Q: How does a binder grip a surface where greasy side chains lie among acidic ones? That is the problem posed by this site on a tetratricopeptide repeat protein from Pectobacteriaceae.

The target sequence is: MSAPIPQPKTNELLAELFPSINAGNNLIDEFTLKRIIREAKKLPNDDQALHVEGLARIISGEVEHGITLCEKAISINPHESVNWSNYLRLLQALFLYNKEFSVISRVPDYSDGWLLSELVSYSVMWCKLDLINVSIDKVKEMRIELNNKDAEYIISLAERYPDDMAYIEKLAGLVMDIAEEEKIPTSSSMVTEDMYGYLAYGFRVKTDDPNYLFYLNDKLADRIIDAGLGRVDSVALFEAEVDE

The starting minibinder is: NEFKEELEELIEEVKELNKNNKYVEIQLNDIDLFLEEIEEKEDDDEVDIILKYLIRILIFILSKIKKK

The predicted pose of the binder on its target:
Amino acid sequence: MSAPIPQPKTNELLAELFPSINAGNNLIDEFTLKRIIREAKKLPNDDQALHVEGLARIISGEVEHGITLCEKAISINPHESVNWSNYLRLLQALFLYNKEFSVISRVPDYSDGWLLSELVSYSVMWCKLDLINVSIDKVKEMRIELNNKDAEYIISLAERYPDDMAYIEKLAGLVMDIAEEEKIPTSSSMVTEDMYGYLAYGFRVKTDDPNYLFYLNDKLADRIIDAGLGRVDSVALFEAEVDE
Amino acid sequence: NEFKEELEELIEEVKELNKNNKYVEIQLNDIDLFLEEIEEKEDDDEVDIILKYLIRILIFILSKIKKK
């Protein structure tokens, strides 16, 4: 997703940054990054200047400084979807899932299809029922074609098992915290009902190493115990995503 | 411990139902590593919590196997 025409210089600078944004690491030499920042500061629109400089500084390793600039950009022009979407893409690529969730929750207008798609995806991963309901209402209102099966399934589970689903929301938060700390890419998560009517939140990890899986699940179990979440009827786990 | 006995019965049931499933093999190895760890724990309440957690995970795995 790129900015609309007619800001060709802004689009040129963003195009130089996109490979690094998509990779979640710096692919640009130090001289070129400094040039991009200098040219960003000369852009005529204040929000675009702050946005491009902010992204470049995050990529360069000045994460807090760059976040401050990206936040100023969305404060100045909250209705420019590009100011949100590139920022969110970079936060996701850097495994800053808590910050990303905070940012996506503040978007004032989900008319951009990618932003709405991300709202649905993240509300499902965090099992935030209120946000899931808001996102599905927006999808229906805007008549956008999205794969909402996971979101609709969670809504149906919450109708049948409201207390268990509230418990799963807390467990999902612990799982997402660990995924951020351990830099685990999000691929899919799933809430399922077992044959006895209990719920399981599974975060899929591309691994075939049971020692790595145990490391993650041992950390999760410790967090559940430390949080005083001793209800054992419904669970959360990291589970292997193996090729068949 | 009654939870450990229940867990071991579930482990055998999962093994019997699914001998050539790589997902199940990985998940059972994870559970075995948990069992080795809890033998070193001194807090009986914490051991019980972990055993109950593992029982629910095995029921989830079993449910996935039987639904196929």

A: It has to cover the nonpolar patches while accommodating nearby charges, here using its second and third helices. All structures and binding outcomes that follow are computed, not measured.

Q: Binder Q27 lies against target E239 and hydrogen-bonds to the backbone of A240. Is Q27Y predicted to bind more strongly, more weakly or the same?

A: Much more weakly. Tyrosine reaches target L213 and L237 but gives up the hydrogen bond, and binder L33 loses target N211. The ring may fit this spot poorly. The starting design remains the parent, the best so far, on which each variant is built.

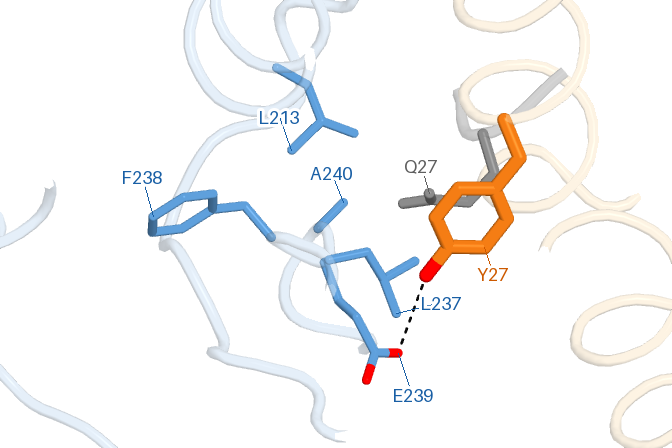
Q27Y near target L213, L237, E239 and A240, with the old side chain gray, the new one orange and target residues blue. Each close-up shows one of several predicted models, with close polar atoms joined by dashes; only those that persist from model to model count as bonds in the text.

Q: Binder E46 sits near the like charge of target D222, and binder F60 rests on A200, L237 and E239. Is E46Q/F60L likely to strengthen binding?

A: No, it is probably neutral, so the parent stays. Q46 only grazes target I225, L60 keeps just A200, and binder Y23 stops packing against E239. Relief of repulsion may offset lost packing, or neither may matter much.

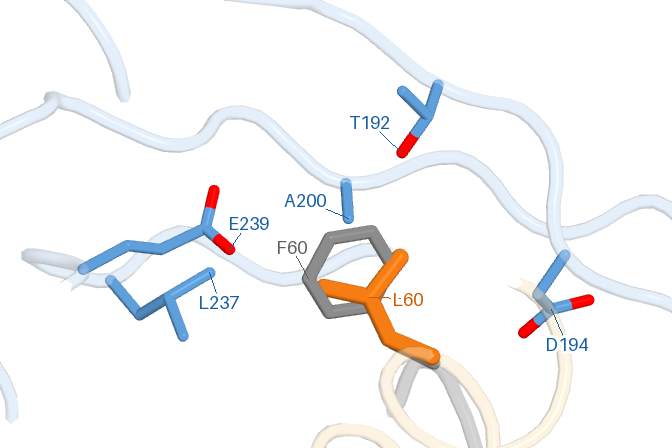
F60L near target A200, L237 and E239.

Q: Binder K67 brushes target E193. Which way, if any, would Q27Y/K67H move predicted binding?

A: Downward, so it is dropped. This time Y27 keeps the A240 hydrogen bond, while H67 has no lasting contact. Binder Y53 gains target A221, but Y23, L33 and E37 lose some packing. Tyrosine may disturb its helix's seating even with that bond intact.

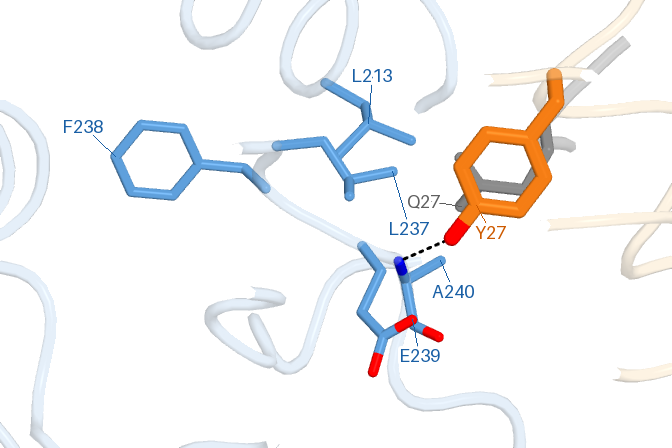
Q27Y near target L213, E239 and A240.

Q: Binder E37 touches target F214, close to the acidic D218. Does the model class E37D as stronger, weaker or unchanged?

A: Unchanged, and it is not kept. The shorter aspartate still meets F214 and still carries a negative charge near D218, which may explain the tie. Binder Y53 again picks up target A221.

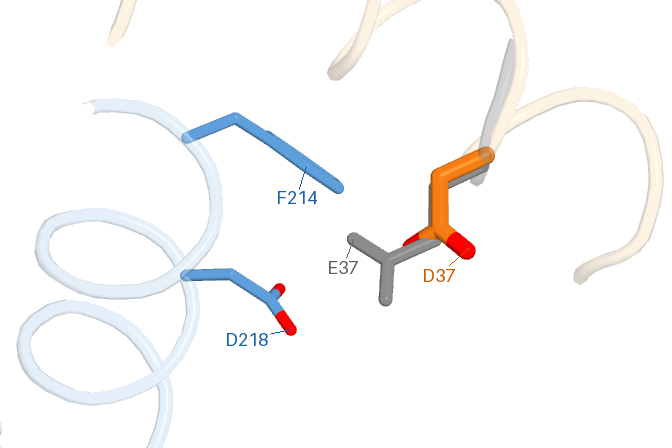
E37D beside target F214 and D218.

Q: Binder R56 forms a salt bridge with target D194, bonds to the D233 backbone and packs against Y198, D233 and V235. With F60 on A200, L237 and E239, should we expect R56K/F60Y to strengthen binding?

A: Yes, likely, and it becomes the parent. K56 loses the salt bridge and bonds to the V232 backbone instead. Y60 keeps the ring's packing and adds a hydrogen bond to E239. Binder I49 gains target G230 and R231, and binder K52 comes near R231. The new hydroxyl is a plausible cause, but this variant cannot separate the changes.

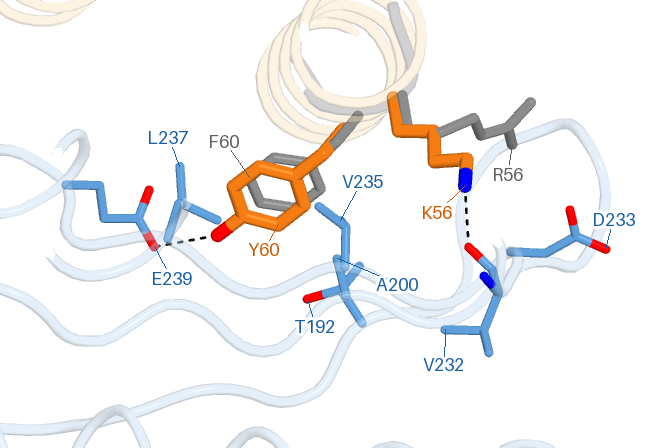
R56K/F60Y among target A200, V232, D233, V235, L237 and E239.

Q: In this parent, binder E37 still sits by target F214 and D218. Where does E37D send predicted binding now?

A: It stays put, as does the parent. Aspartate keeps the same neighbors, so side-chain length seems unimportant here.

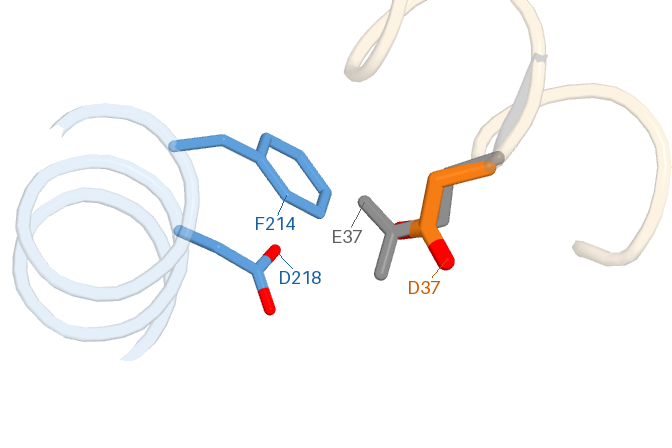
E37D next to target F214 and D218.

Q: Binder S63 touches target D194 and bonds to the M195 backbone. Binder K64 pairs with E239, near R204. Is the forecast for S63H/K64E stronger, weaker or no different?

A: Weaker, so it is set aside. H63 trades its contacts for T192, and E64 pairs with R204 but faces the like charge of E239. Binder I59 and L62 both lose target M195. Histidine's bulk may displace that loop, though the charge reversal could also be responsible.

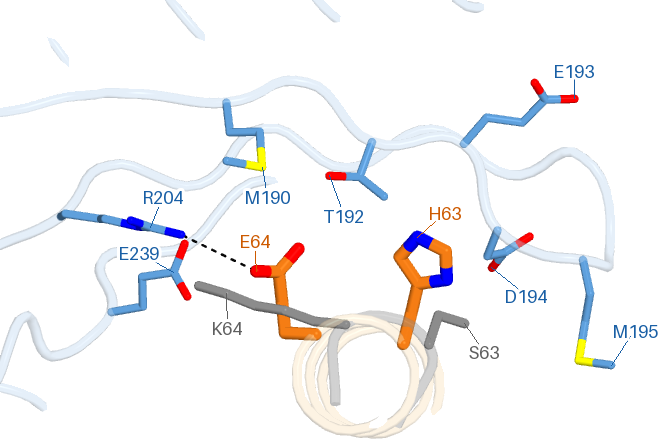
S63H/K64E near target T192, D194, M195, R204 and E239.

Q: Binder I49 nestles against target I225, G230 and R231, while Q27 holds its bond to A240. Is Q27D/I49L likely to improve binding?

A: No, it probably weakens it greatly, and the parent stands. No reliable bound arrangement emerges, so contacts cannot explain the result. Aspartate might be repelled by target E239, but I49L may contribute too.

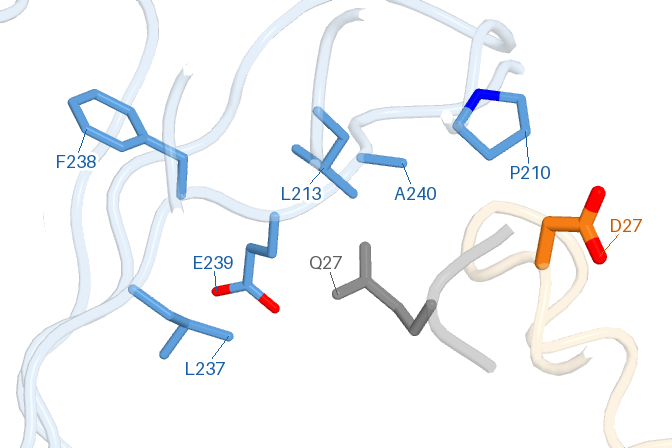
Q27D, with the variant overlaid on the parent's pose, near target L213, E239 and A240.

Q: Binder Q27 adjoins target E239, and binder E37 adjoins F214. In what direction, if any, would Q27R/E37D shift predicted binding?

A: Sharply downward, and it is discarded. The model again cannot place the binder with confidence. Since E37D alone is neutral, arginine is the likelier cause. Position 27 seems to need glutamine's particular size and hydrogen bonding more than a charge.

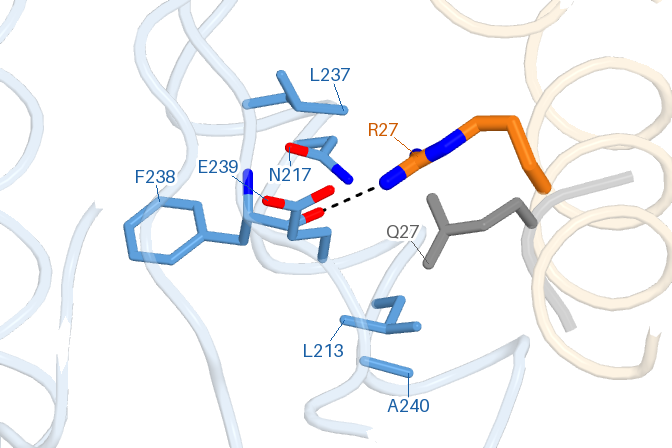
Q27R near target L213, E239 and A240.

Q: Binder D30 lies on target L213 and F214, hydrogen-bonding to N217 and the F214 backbone. Which prediction fits D30M: stronger, weaker or unchanged?

A: Stronger, making this the new parent. Methionine forfeits both bonds but packs against P210, L213, F214 and N217, while binder F34 loses target A221. A flexible nonpolar chain probably suits this greasy patch better than a carboxylate, which is costly to strip of water.

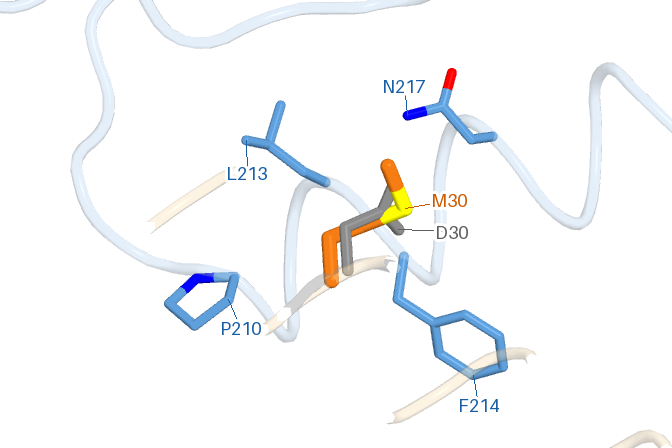
D30M against target P210, L213, F214 and N217.

Q: Binder K52 is near target R231, another positive charge. Is K52Q expected to strengthen binding?

A: No, it is probably neutral and is not adopted. Glutamine only skims R231. The repulsion it removes may be mild, since such long side chains can move apart.

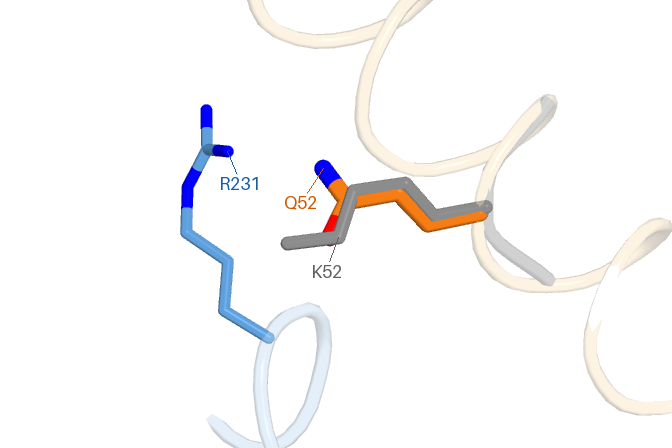
K52Q beside target R231.

Q: Binder K56 bonds to the target's V232 backbone and touches D233 and V235. Does K56R move predicted binding up, down or nowhere?

A: Nowhere, so lysine stays. Arginine restores the D194 salt bridge, the D233 backbone bond and Y198 packing without evident benefit. That suggests F60Y drove the earlier paired gain, although the parent now also carries M30.

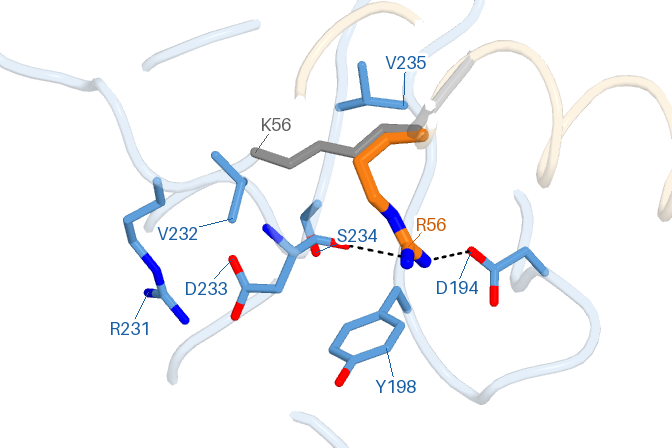
K56R among target D194, Y198, V232, D233 and V235.

Q: Binder I57 rests on target L237. Would the model sort I57M as stronger, weaker or the same?

A: The same, leaving the parent in place. Methionine keeps L237 and also reaches N217. Either nonpolar chain appears to cover the leucine adequately.

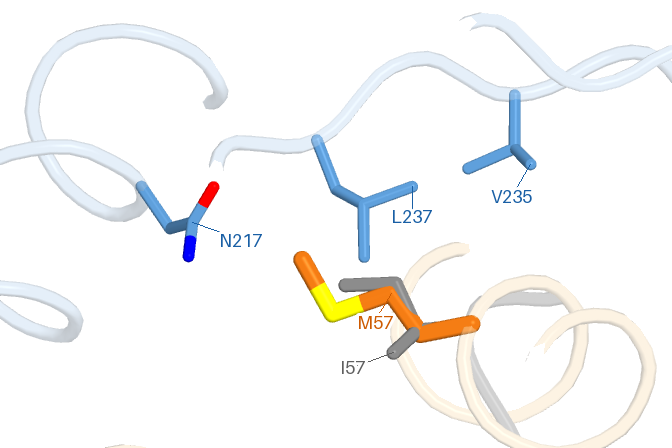
I57M near target N217 and L237.

Q: Binder Y53 packs against target A221 and V235 and bonds to the A236 backbone, while binder L62 touches M195. Is Y53F/L62A likely to tighten binding?

A: No, it is probably neutral and is not retained. F53 loses the bond but adds I224, A62 has no stable contact, and binder E46 gains target I225. The lost contacts may be dispensable, or offset by the new packing.

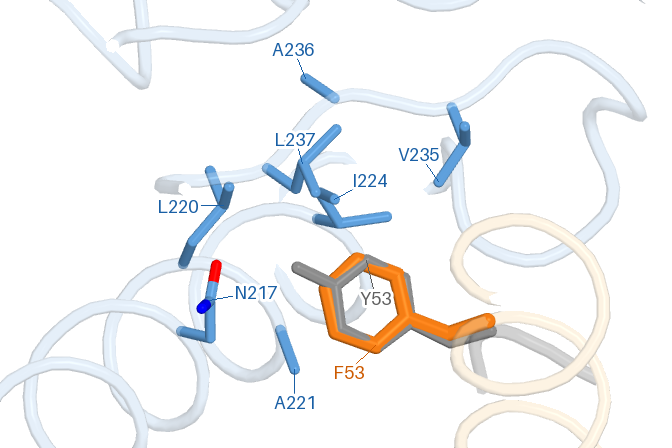
Y53F among target A221, I224, V235 and A236.

Q: Binder I26 fits against target D208, P210 and A240, with L62 still on M195. How would I26H/L62F move predicted binding, if at all?

A: Downward, and it is not carried forward. H26 keeps D208 and A240 but loses P210, as does binder M30. F62 stays on M195, while binder I59 loses it. Polar histidine may cover the proline poorly, or the larger F62 may crowd its neighbor.

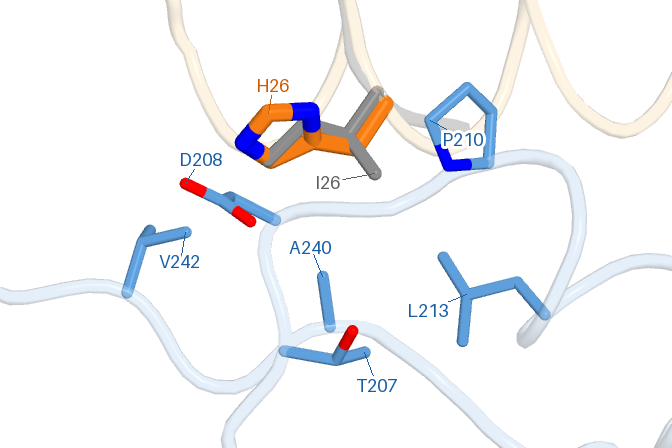
I26H near target D208, P210 and A240.

Q: Which design comes out best overall?

A: The one carrying D30M/R56K/F60Y, predicted to bind better than the start and with a confidently modelled interface.

Its sequence is: NEFKEELEELIEEVKELNKNNKYVEIQLNMIDLFLEEIEEKEDDDEVDIILKYLIKILIYILSKIKKK

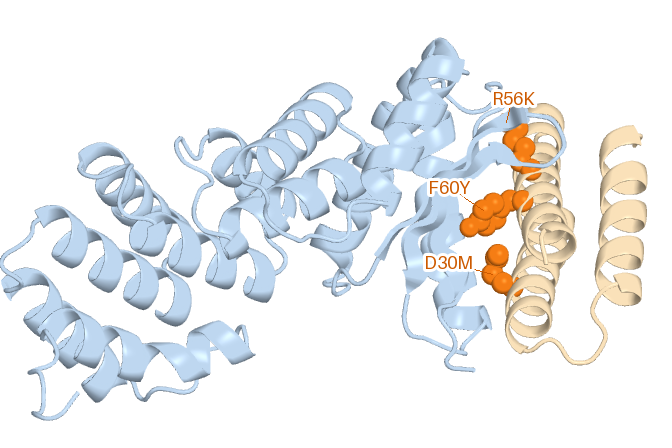
The final complex, with the target pale blue, the binder pale orange and side chains that differ from the start as orange spheres.

Q: What does this target want from a binder?

A: The predictions favor nonpolar cover for target P210, L213 and F214, best supported for methionine at binder position 30. They favor glutamine at 27, bonded to the A240 backbone, and probably tyrosine at 60, covering A200 and L237 while bonding to E239. Paired changes suggest keeping binder I26, a small S63 beside target M195 and a positive K64 by E239. Binder positions 37, 52, 56 and 57 tolerate the similar residues tried.

The predictions argue against tyrosine at 27, and probably either charge there. They also discourage assuming that an extra salt bridge or a removed like charge will improve binding.